# Side chains at the interface of a minibinder and BshB1

The surface this minibinder covers runs along the edge of a β-strand and spreads onto neighboring helices and loops, where many alanines lie among scattered charged residues. It belongs to the bacillithiol biosynthesis deacetylase BshB1 from Chloracidobacterium.

Target sequence: MSAIADAVCAVDALAIGAHPDDIELAMAGTLLKLVAEGYRTGLVDASRAELATRGTPEQRATEAAEAAAQLGASFRVNLGWPDGHFTDHDAARRALVRVIRQARPTLVFTHHPAEEHPDHQCLARLVAAAVHHARLANYDAESGLPRWRTRALIHFLPPLNPAVAPTFLVDISAQFTAKYEVISAYASQLHQPGSREPQTYLSAPDFLRQRRAADIHRGSLIGVAAAEGFVTAAPLPVADPIRLFLNQ

Starting binder, 89 residues: GRPLTKAEKKRKRIRLRDLMREYEEIWRKYAKSPDKKATKADAKRAEEILAEMRRLAERLNIEFKQMGEVKDGRLPKVTLVVTAEKAAR

The predicted pose of the binder on its target:
Amino acid sequence: MSAIADAVCAVDALAIGAHPDDIELAMAGTLLKLVAEGYRTGLVDASRAELATRGTPEQRATEAAEAAAQLGASFRVNLGWPDGHFTDHDAARRALVRVIRQARPTLVFTHHPAEEHPDHQCLARLVAAAVHHARLANYDAESGLPRWRTRALIHFLPPLNPAVAPTFLVDISAQFTAKYEVISAYASQLHQPGSREPQTYLSAPDFLRQRRAADIHRGSLIGVAAAEGFVTAAPLPVADPIRLFLNQ
Amino acid sequence: GRPLTKAEKKRKRIRLRDLMREYEEIWRKYAKSPDKKATKADAKRAEEILAEMRRLAERLNIEFKQMGEVKDGRLPKVTLVVTAEKAAR
């Protein structure tokens, strides 16, 4: 905890994923866009992904650090939760609350609760609870960290549940190539021609082509080359609906 | 170097955060500039901040990743990284 506390600094957007690569696959284009516009970003991985069929936790940590650097994130920290065994309990919630209170993010991004992976589902619930509890002055007061009110909790789309419709799409046309350069940092997880390691969902030869196609399809829905999709946890407030659509 | 006391660790952590805040203000101005070029004063201050942040991160056992150098008005982005193994210390 002390090393995590030492690295977490103030950001505008905080992204929280279960395993290293979850964030990048879902929103690397948006993260690149935010940094190019001068916003600060921070990344949290809940686990080392030590149950992964391919690679090692040490290799995965090196790949995640490289990806974070390419994204221009202010920090990336790993909570070290047991992979495959996430549980919703007080210590896990306190860890997330402490990161939120230190980072003071305007926006928090995490998995959608309609995810197929049990760890993703559990993390989505924990992050929602932590965002709420971070506002409560008497919750975890012993940490000495001041309460913080995140403006919005936002879910990135679940890749295996196409029934989940986005609340909004982010144009990533200018970031599309760089997104996949970032994802390529995870060489241990991706297709490697001639490899004799066991094939996984991510290492299938067509995996990246299918992910690009999904981004391109989302882009077509709003008349741009590529887009990433998101769901707001609460209704999206709009003060001026005319102005909203004039600034696209 | 020798292990840090709790008080020394706290002071270095606060200094690292203050420097990161200052660097990110310089970065924000740079990112919004028409030509993506820092002023000479901001570039000089950025170099000083990066050098001190790197020393602090090393003493705090935080990985410091810097993409590029301060050069020709361009500013690198920096990332502080903590693996699960380092977090347990």

Every structure and every effect on binding here is computed rather than measured. Each mutant is compared with the parent sequence, meaning the best design up to that point. Target residues are labelled as such; all others belong to the binder.

## 1. R28H and T79Y

What happens with R28H in helix 1 and T79Y in strand 2?

Result: Predicted affinity is far lower, and the parent sequence stays. R28 lies near the like charge of target R40, while T79 nestles against target A68, A73 and F75 and makes a hydrogen bond to the backbone. The mutant cannot be placed reliably, so its contacts are unknown. Tyrosine may be too bulky, but either substitution could be responsible.

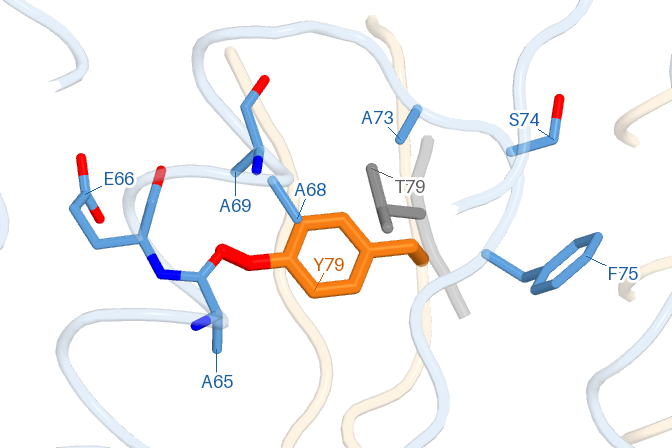
T79Y near target A68, A73 and F75, with the old side chain gray, the new one orange and target residues blue. In every panel, a dashed line is a polar contact in that particular model; the text goes by what most predictions agree on, which may be fewer bonds.

## 2. E63R and L80H

How do the strands take E63R and L80H?

Result: The pair is strongly disfavored by the calculation and is dropped. R63 gains a hydrogen bond to the backbone of target A61. H80 keeps the strand pairing with target S74 and R76 but loses leucine's contacts with target A7 and F75. A polar ring probably suits this hydrophobic patch poorly.

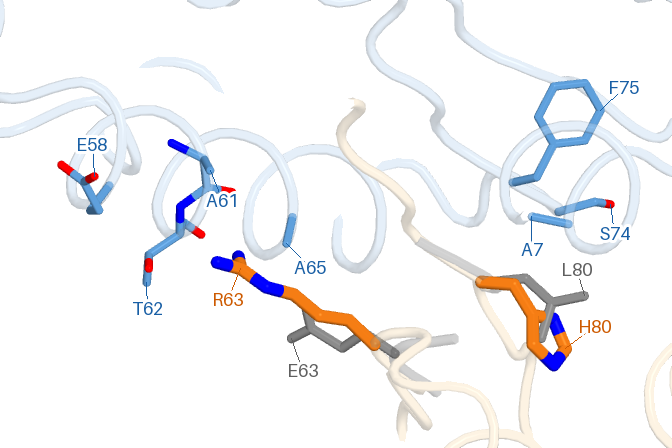
L80H and E63R beside target A7, A61, A65 and F75.

## 3. R21E and K32R

What follows from R21E and K32R, both in helix 1?

Result: Predicted binding is improved, and both substitutions enter the parent sequence. Position 21 has no persistent contact before or after. K32 only grazes target E37, whereas arginine hydrogen-bonds to that residue's backbone. Its longer reach may help, although the charge reversal at 21 could also contribute.

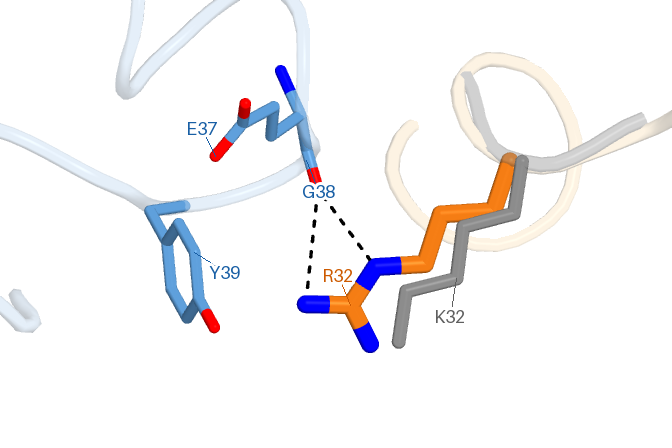
K32R beside target E37, G38 and Y39.

## 4. V82I and A87V

What does extra hydrophobic bulk do, with V82I in strand 2 and A87V in helix 3?

Result: This mutant comes out ahead in the prediction and becomes the parent sequence. I82 preserves the backbone pairing with target R76 and N78 while trading contact with target A3 for A7. Position 87 shifts from target I4 to A3. Together, the larger side chains seem to cover the target's N-terminal helix better.

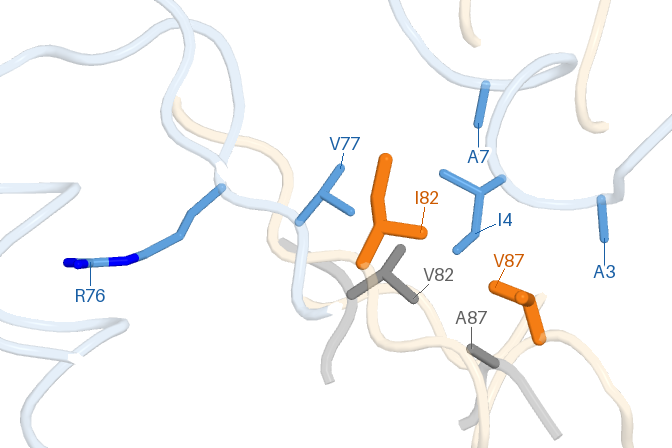
V82I and A87V among target A3, I4, A7 and V77.

## 5. R13W and R32N

How does helix 1 respond to R13W and R32N?

Result: Predicted binding is reduced, so neither is kept. Tryptophan still touches target D6 and A7 but loses arginine's salt bridge to target D6 and hydrogen bond to the backbone of target A3. The shorter N32 loses the bond to target E37. Either site could account for the decline.

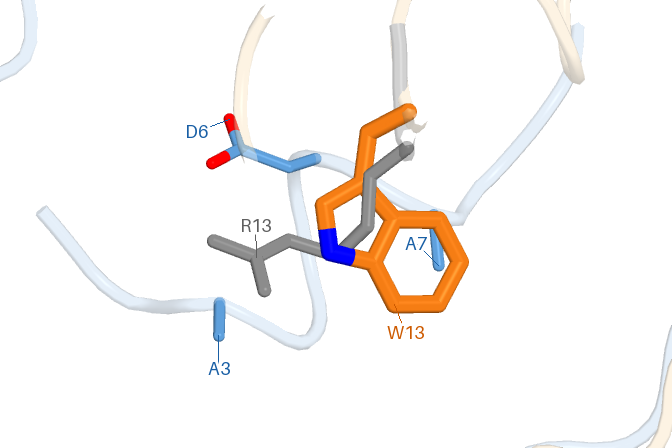
R13W beside target A3, D6 and A7.

## 6. I14R and M67T

What about I14R in helix 1 with M67T in strand 1?

Result: The mutant falls far behind in the prediction and is set aside. Position 14 loses only a marginal contact with target D6. M67 lies across target A69 and Q70, whereas the short threonine scarcely reaches the former. Lost packing may matter, as may the disappearance of K10's salt bridge to target D6.

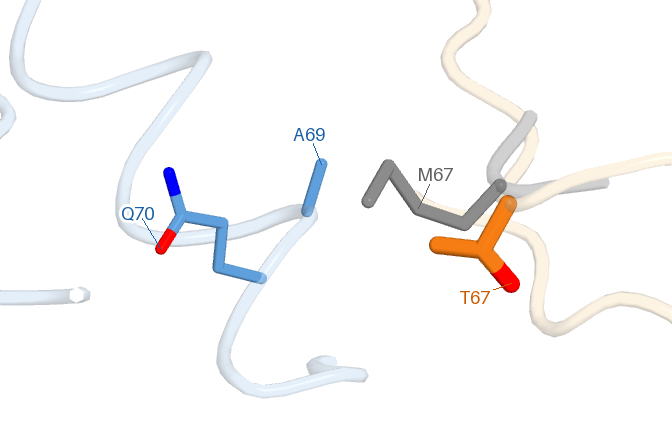
M67T beside target A69 and Q70.

## 7. M67H and T83D

Where do the strand substitutions M67H and T83D lead?

Result: Predicted binding is essentially unchanged, and the parent sequence stands. H67 retains contact with target Q70 but not A69. In strand 2, D83 exchanges threonine's contact with target N78 for a salt bridge to target R48. The two effects may both be small, or they may cancel.

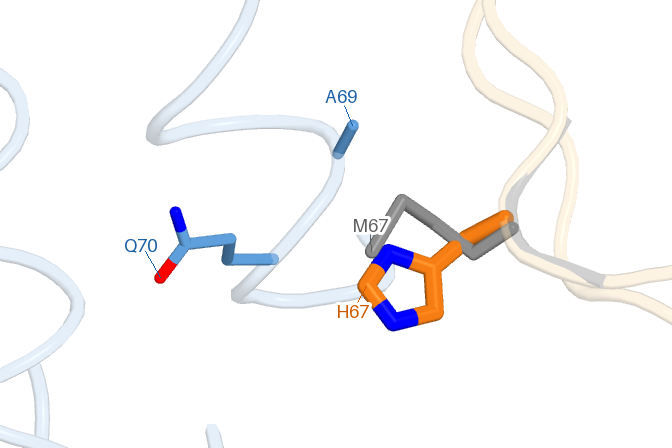
M67H next to target A69 and Q70.

## 8. E24Q and T83D

And if T83D is paired with E24Q in helix 1?

Result: Predicted affinity is higher, and both are carried forward. D83 again forms a salt bridge with target R48. Q24 keeps glutamate's contacts with target R40 and S74 and adds a hydrogen bond to the backbone of target A10, plausibly because an amide can donate where a carboxylate cannot. Comparison with mutant 7 points toward E24Q, though M67H could have masked a benefit from D83 there.

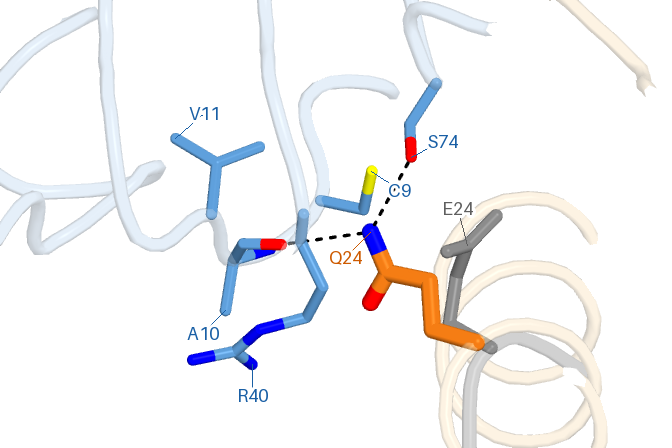
E24Q among target A10, R40 and S74.

## 9. K10H and A31R

Do K10H and A31R, at opposite ends of helix 1, shift the balance?

Result: Predicted affinity stays about level, and neither is adopted. H10 replaces lysine's salt bridge to target D6 with a hydrogen bond, and R13's salt bridge also disappears. R31 reaches farther than alanine, bonding to the backbone of target A36, which may compensate.

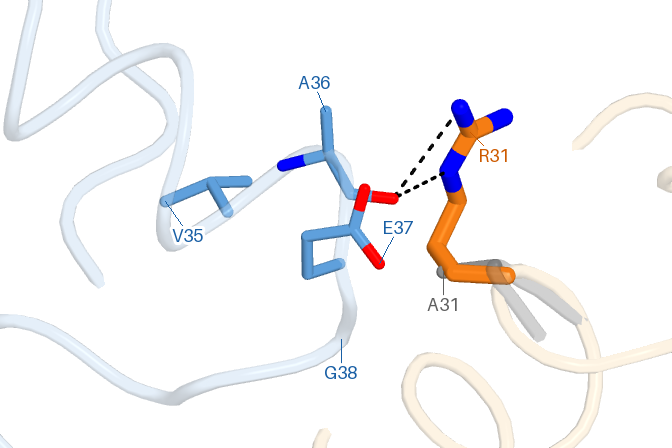
A31R beside target V35, A36, E37 and G38.

## 10. I14V and K65Q

What comes of I14V in helix 1 and K65Q in strand 1?

Result: The calculation finds little difference, leaving the parent sequence in place. Valine, like isoleucine, only brushes target D6. Q65 loses the salt bridge to target E66 but still rests against target A65 and A69, suggesting that this charge pair is dispensable.

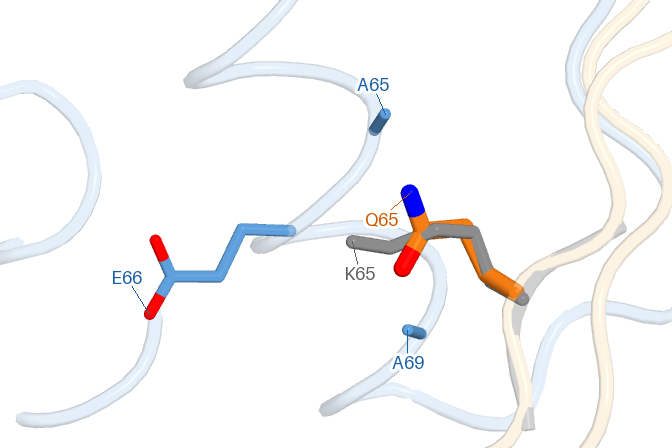
K65Q beside target A65, E66 and A69.

## 11. A31V and V78S

How do A31V in helix 1 and V78S in strand 2 fare?

Result: The prediction is roughly a tie, and neither is retained. V31 makes firmer contact with target A36 than alanine does, while position 78 stays at the fringe of target A73 and S74. Both positions appear peripheral.

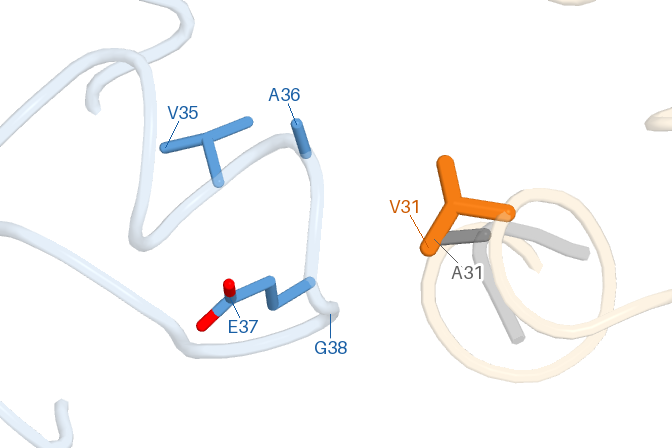
A31V near target V35, A36, E37 and G38.

## 12. R13F and T79L

What if two polar side chains turn hydrophobic, through R13F and T79L?

Result: The change is computed to be unfavorable and is not kept. F13 preserves contact with target A3, D6 and A7, without the salt bridge. L79 adds contact with target A69 but loses threonine's hydrogen bonds to the backbone of target A68 and A73. Mutant 9 tolerates losing that same salt bridge, so the threonine's bonds may matter more, although neither substitution is isolated.

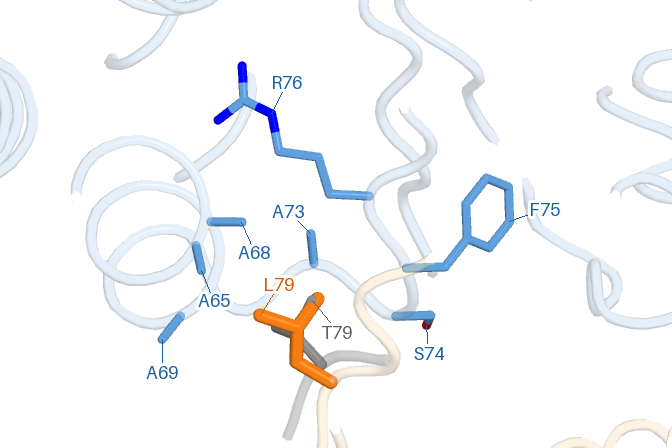
T79L among target A68, A69, A73 and F75.

## 13. I14R and L50I

How does I14R behave alongside L50I in helix 2?

Result: Predicted binding is about the same, so the parent sequence remains. Position 14 skims target D6 with either side chain, and position 50 has no lasting target contact. This suggests that M67T drives the large loss in mutant 6, though the parent sequence has changed since.

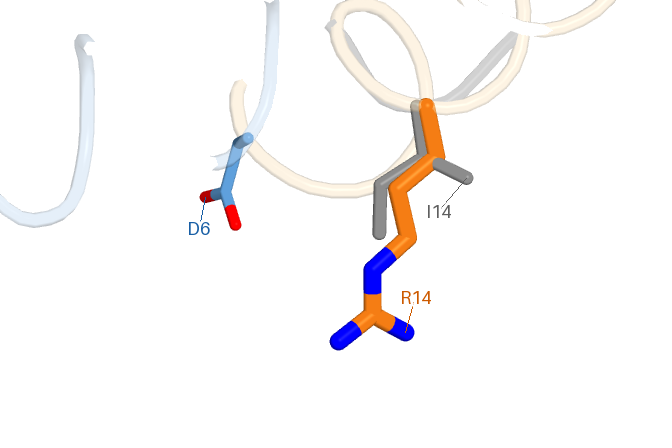
I14R near target D6.

## 14. Q24H and K65N

What is the effect of Q24H in helix 1 with K65N in strand 1?

Result: Predicted affinity is lower, and both are discarded. H24 stays against target R40 but loses the hydrogen bonds to target A10 and S74. N65 loses the salt bridge and, unlike glutamine in mutant 10, most of the contact with target A65 and A69. Reach and geometry plausibly matter at both positions.

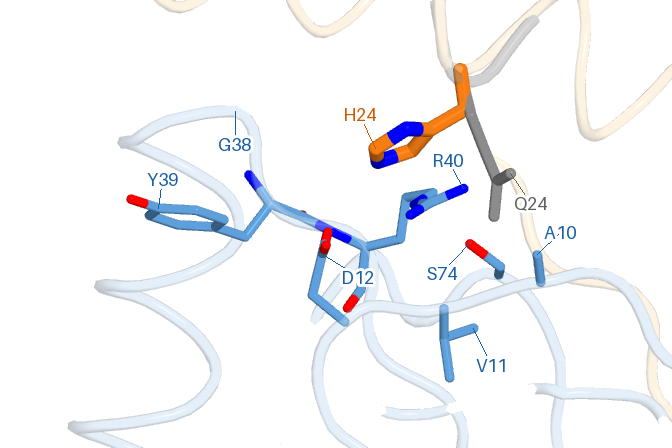
Q24H among target A10, R40 and S74.

## 15. W27Y and M67F

How do the aromatic substitutions W27Y, in helix 1, and M67F compare with the parent sequence?

Result: They come out about even in the prediction and are not adopted. Y27 loses tryptophan's hydrogen bond to the backbone of target V35 and most of its packing there. F67 spans target A69 and Q70, where methionine now touches only the former, perhaps offsetting that loss.

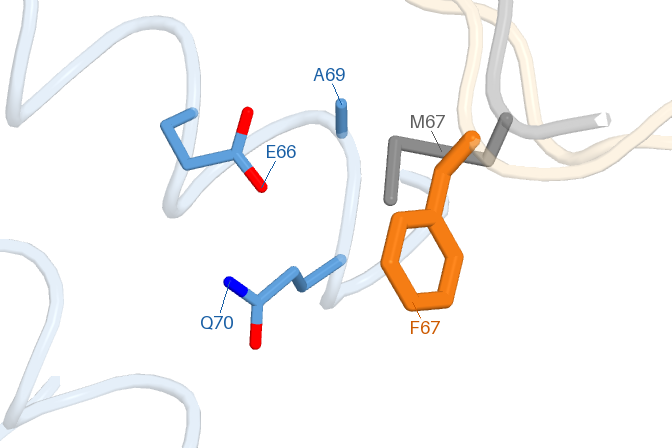
M67F beside target E66, A69 and Q70.

## 16. A31R and R32Q

What happens when A31R and R32Q move an arginine one place along helix 1?

Result: Predicted binding is effectively unchanged, and the parent sequence holds. Q32 loses the hydrogen bond to the backbone of target E37, while R31 gains one to that of target A36 and touches target G38. One arginine may stand in for the other.

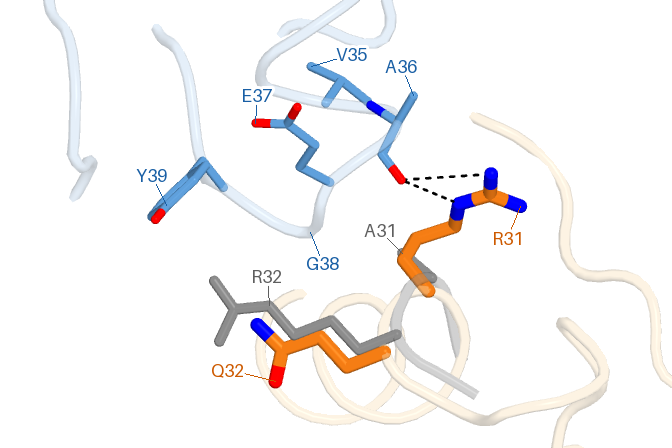
A31R and R32Q beside target A36, E37 and G38.

## What does this target want from a binder?

The best design is mutant 8, which carries R21E, E24Q, K32R, V82I, T83D and A87V. Its predicted affinity is far higher than the starting binder's, and its interface is modelled with confidence.

Final sequence: GRPLTKAEKKRKRIRLRDLMEEYQEIWRKYARSPDKKATKADAKRAEEILAEMRRLAERLNIEFKQMGEVKDGRLPKVTLVIDAEKVAR

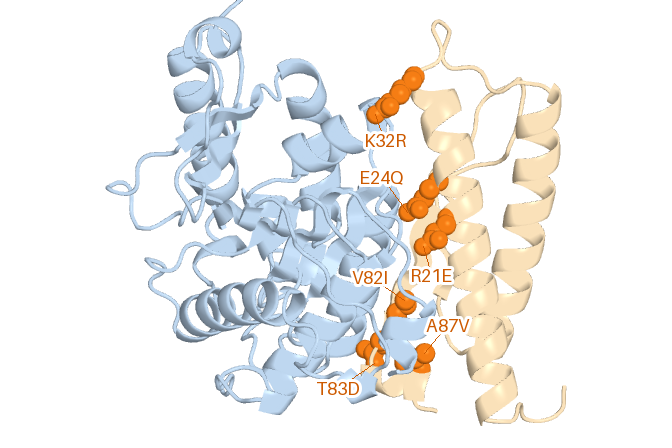
The final complex, with the target pale blue, the binder pale orange and side chains that differ from the start as orange spheres.

The predictions favor a binder whose residues 80, 82 and 84 pair through their backbones with target S74, R76 and N78. Around this pairing, they favor a small hydrogen-bonding threonine at 79 and aliphatic side chains at 80, 82 and 87, and they accommodate aspartate at 83 opposite target R48.

Along helix 1, the preferred combination has arginine at 13 facing target D6, glutamine at 24 linking target A10 and S74, and arginine at 31 or 32 reaching the target's backbone. Strand 1 appears to need side chains long enough to lie on the helix around target A69: lysine or glutamine at 65, and methionine or a ring at 67. Positions 14, 50 and 78 seem more forgiving.

Because the substitutions come in pairs, individual blame remains an inference. With that caution, the predictions argue against bulky replacements at 79, histidine at 24 or 80, aromatics at 13, and short side chains at 65 or 67.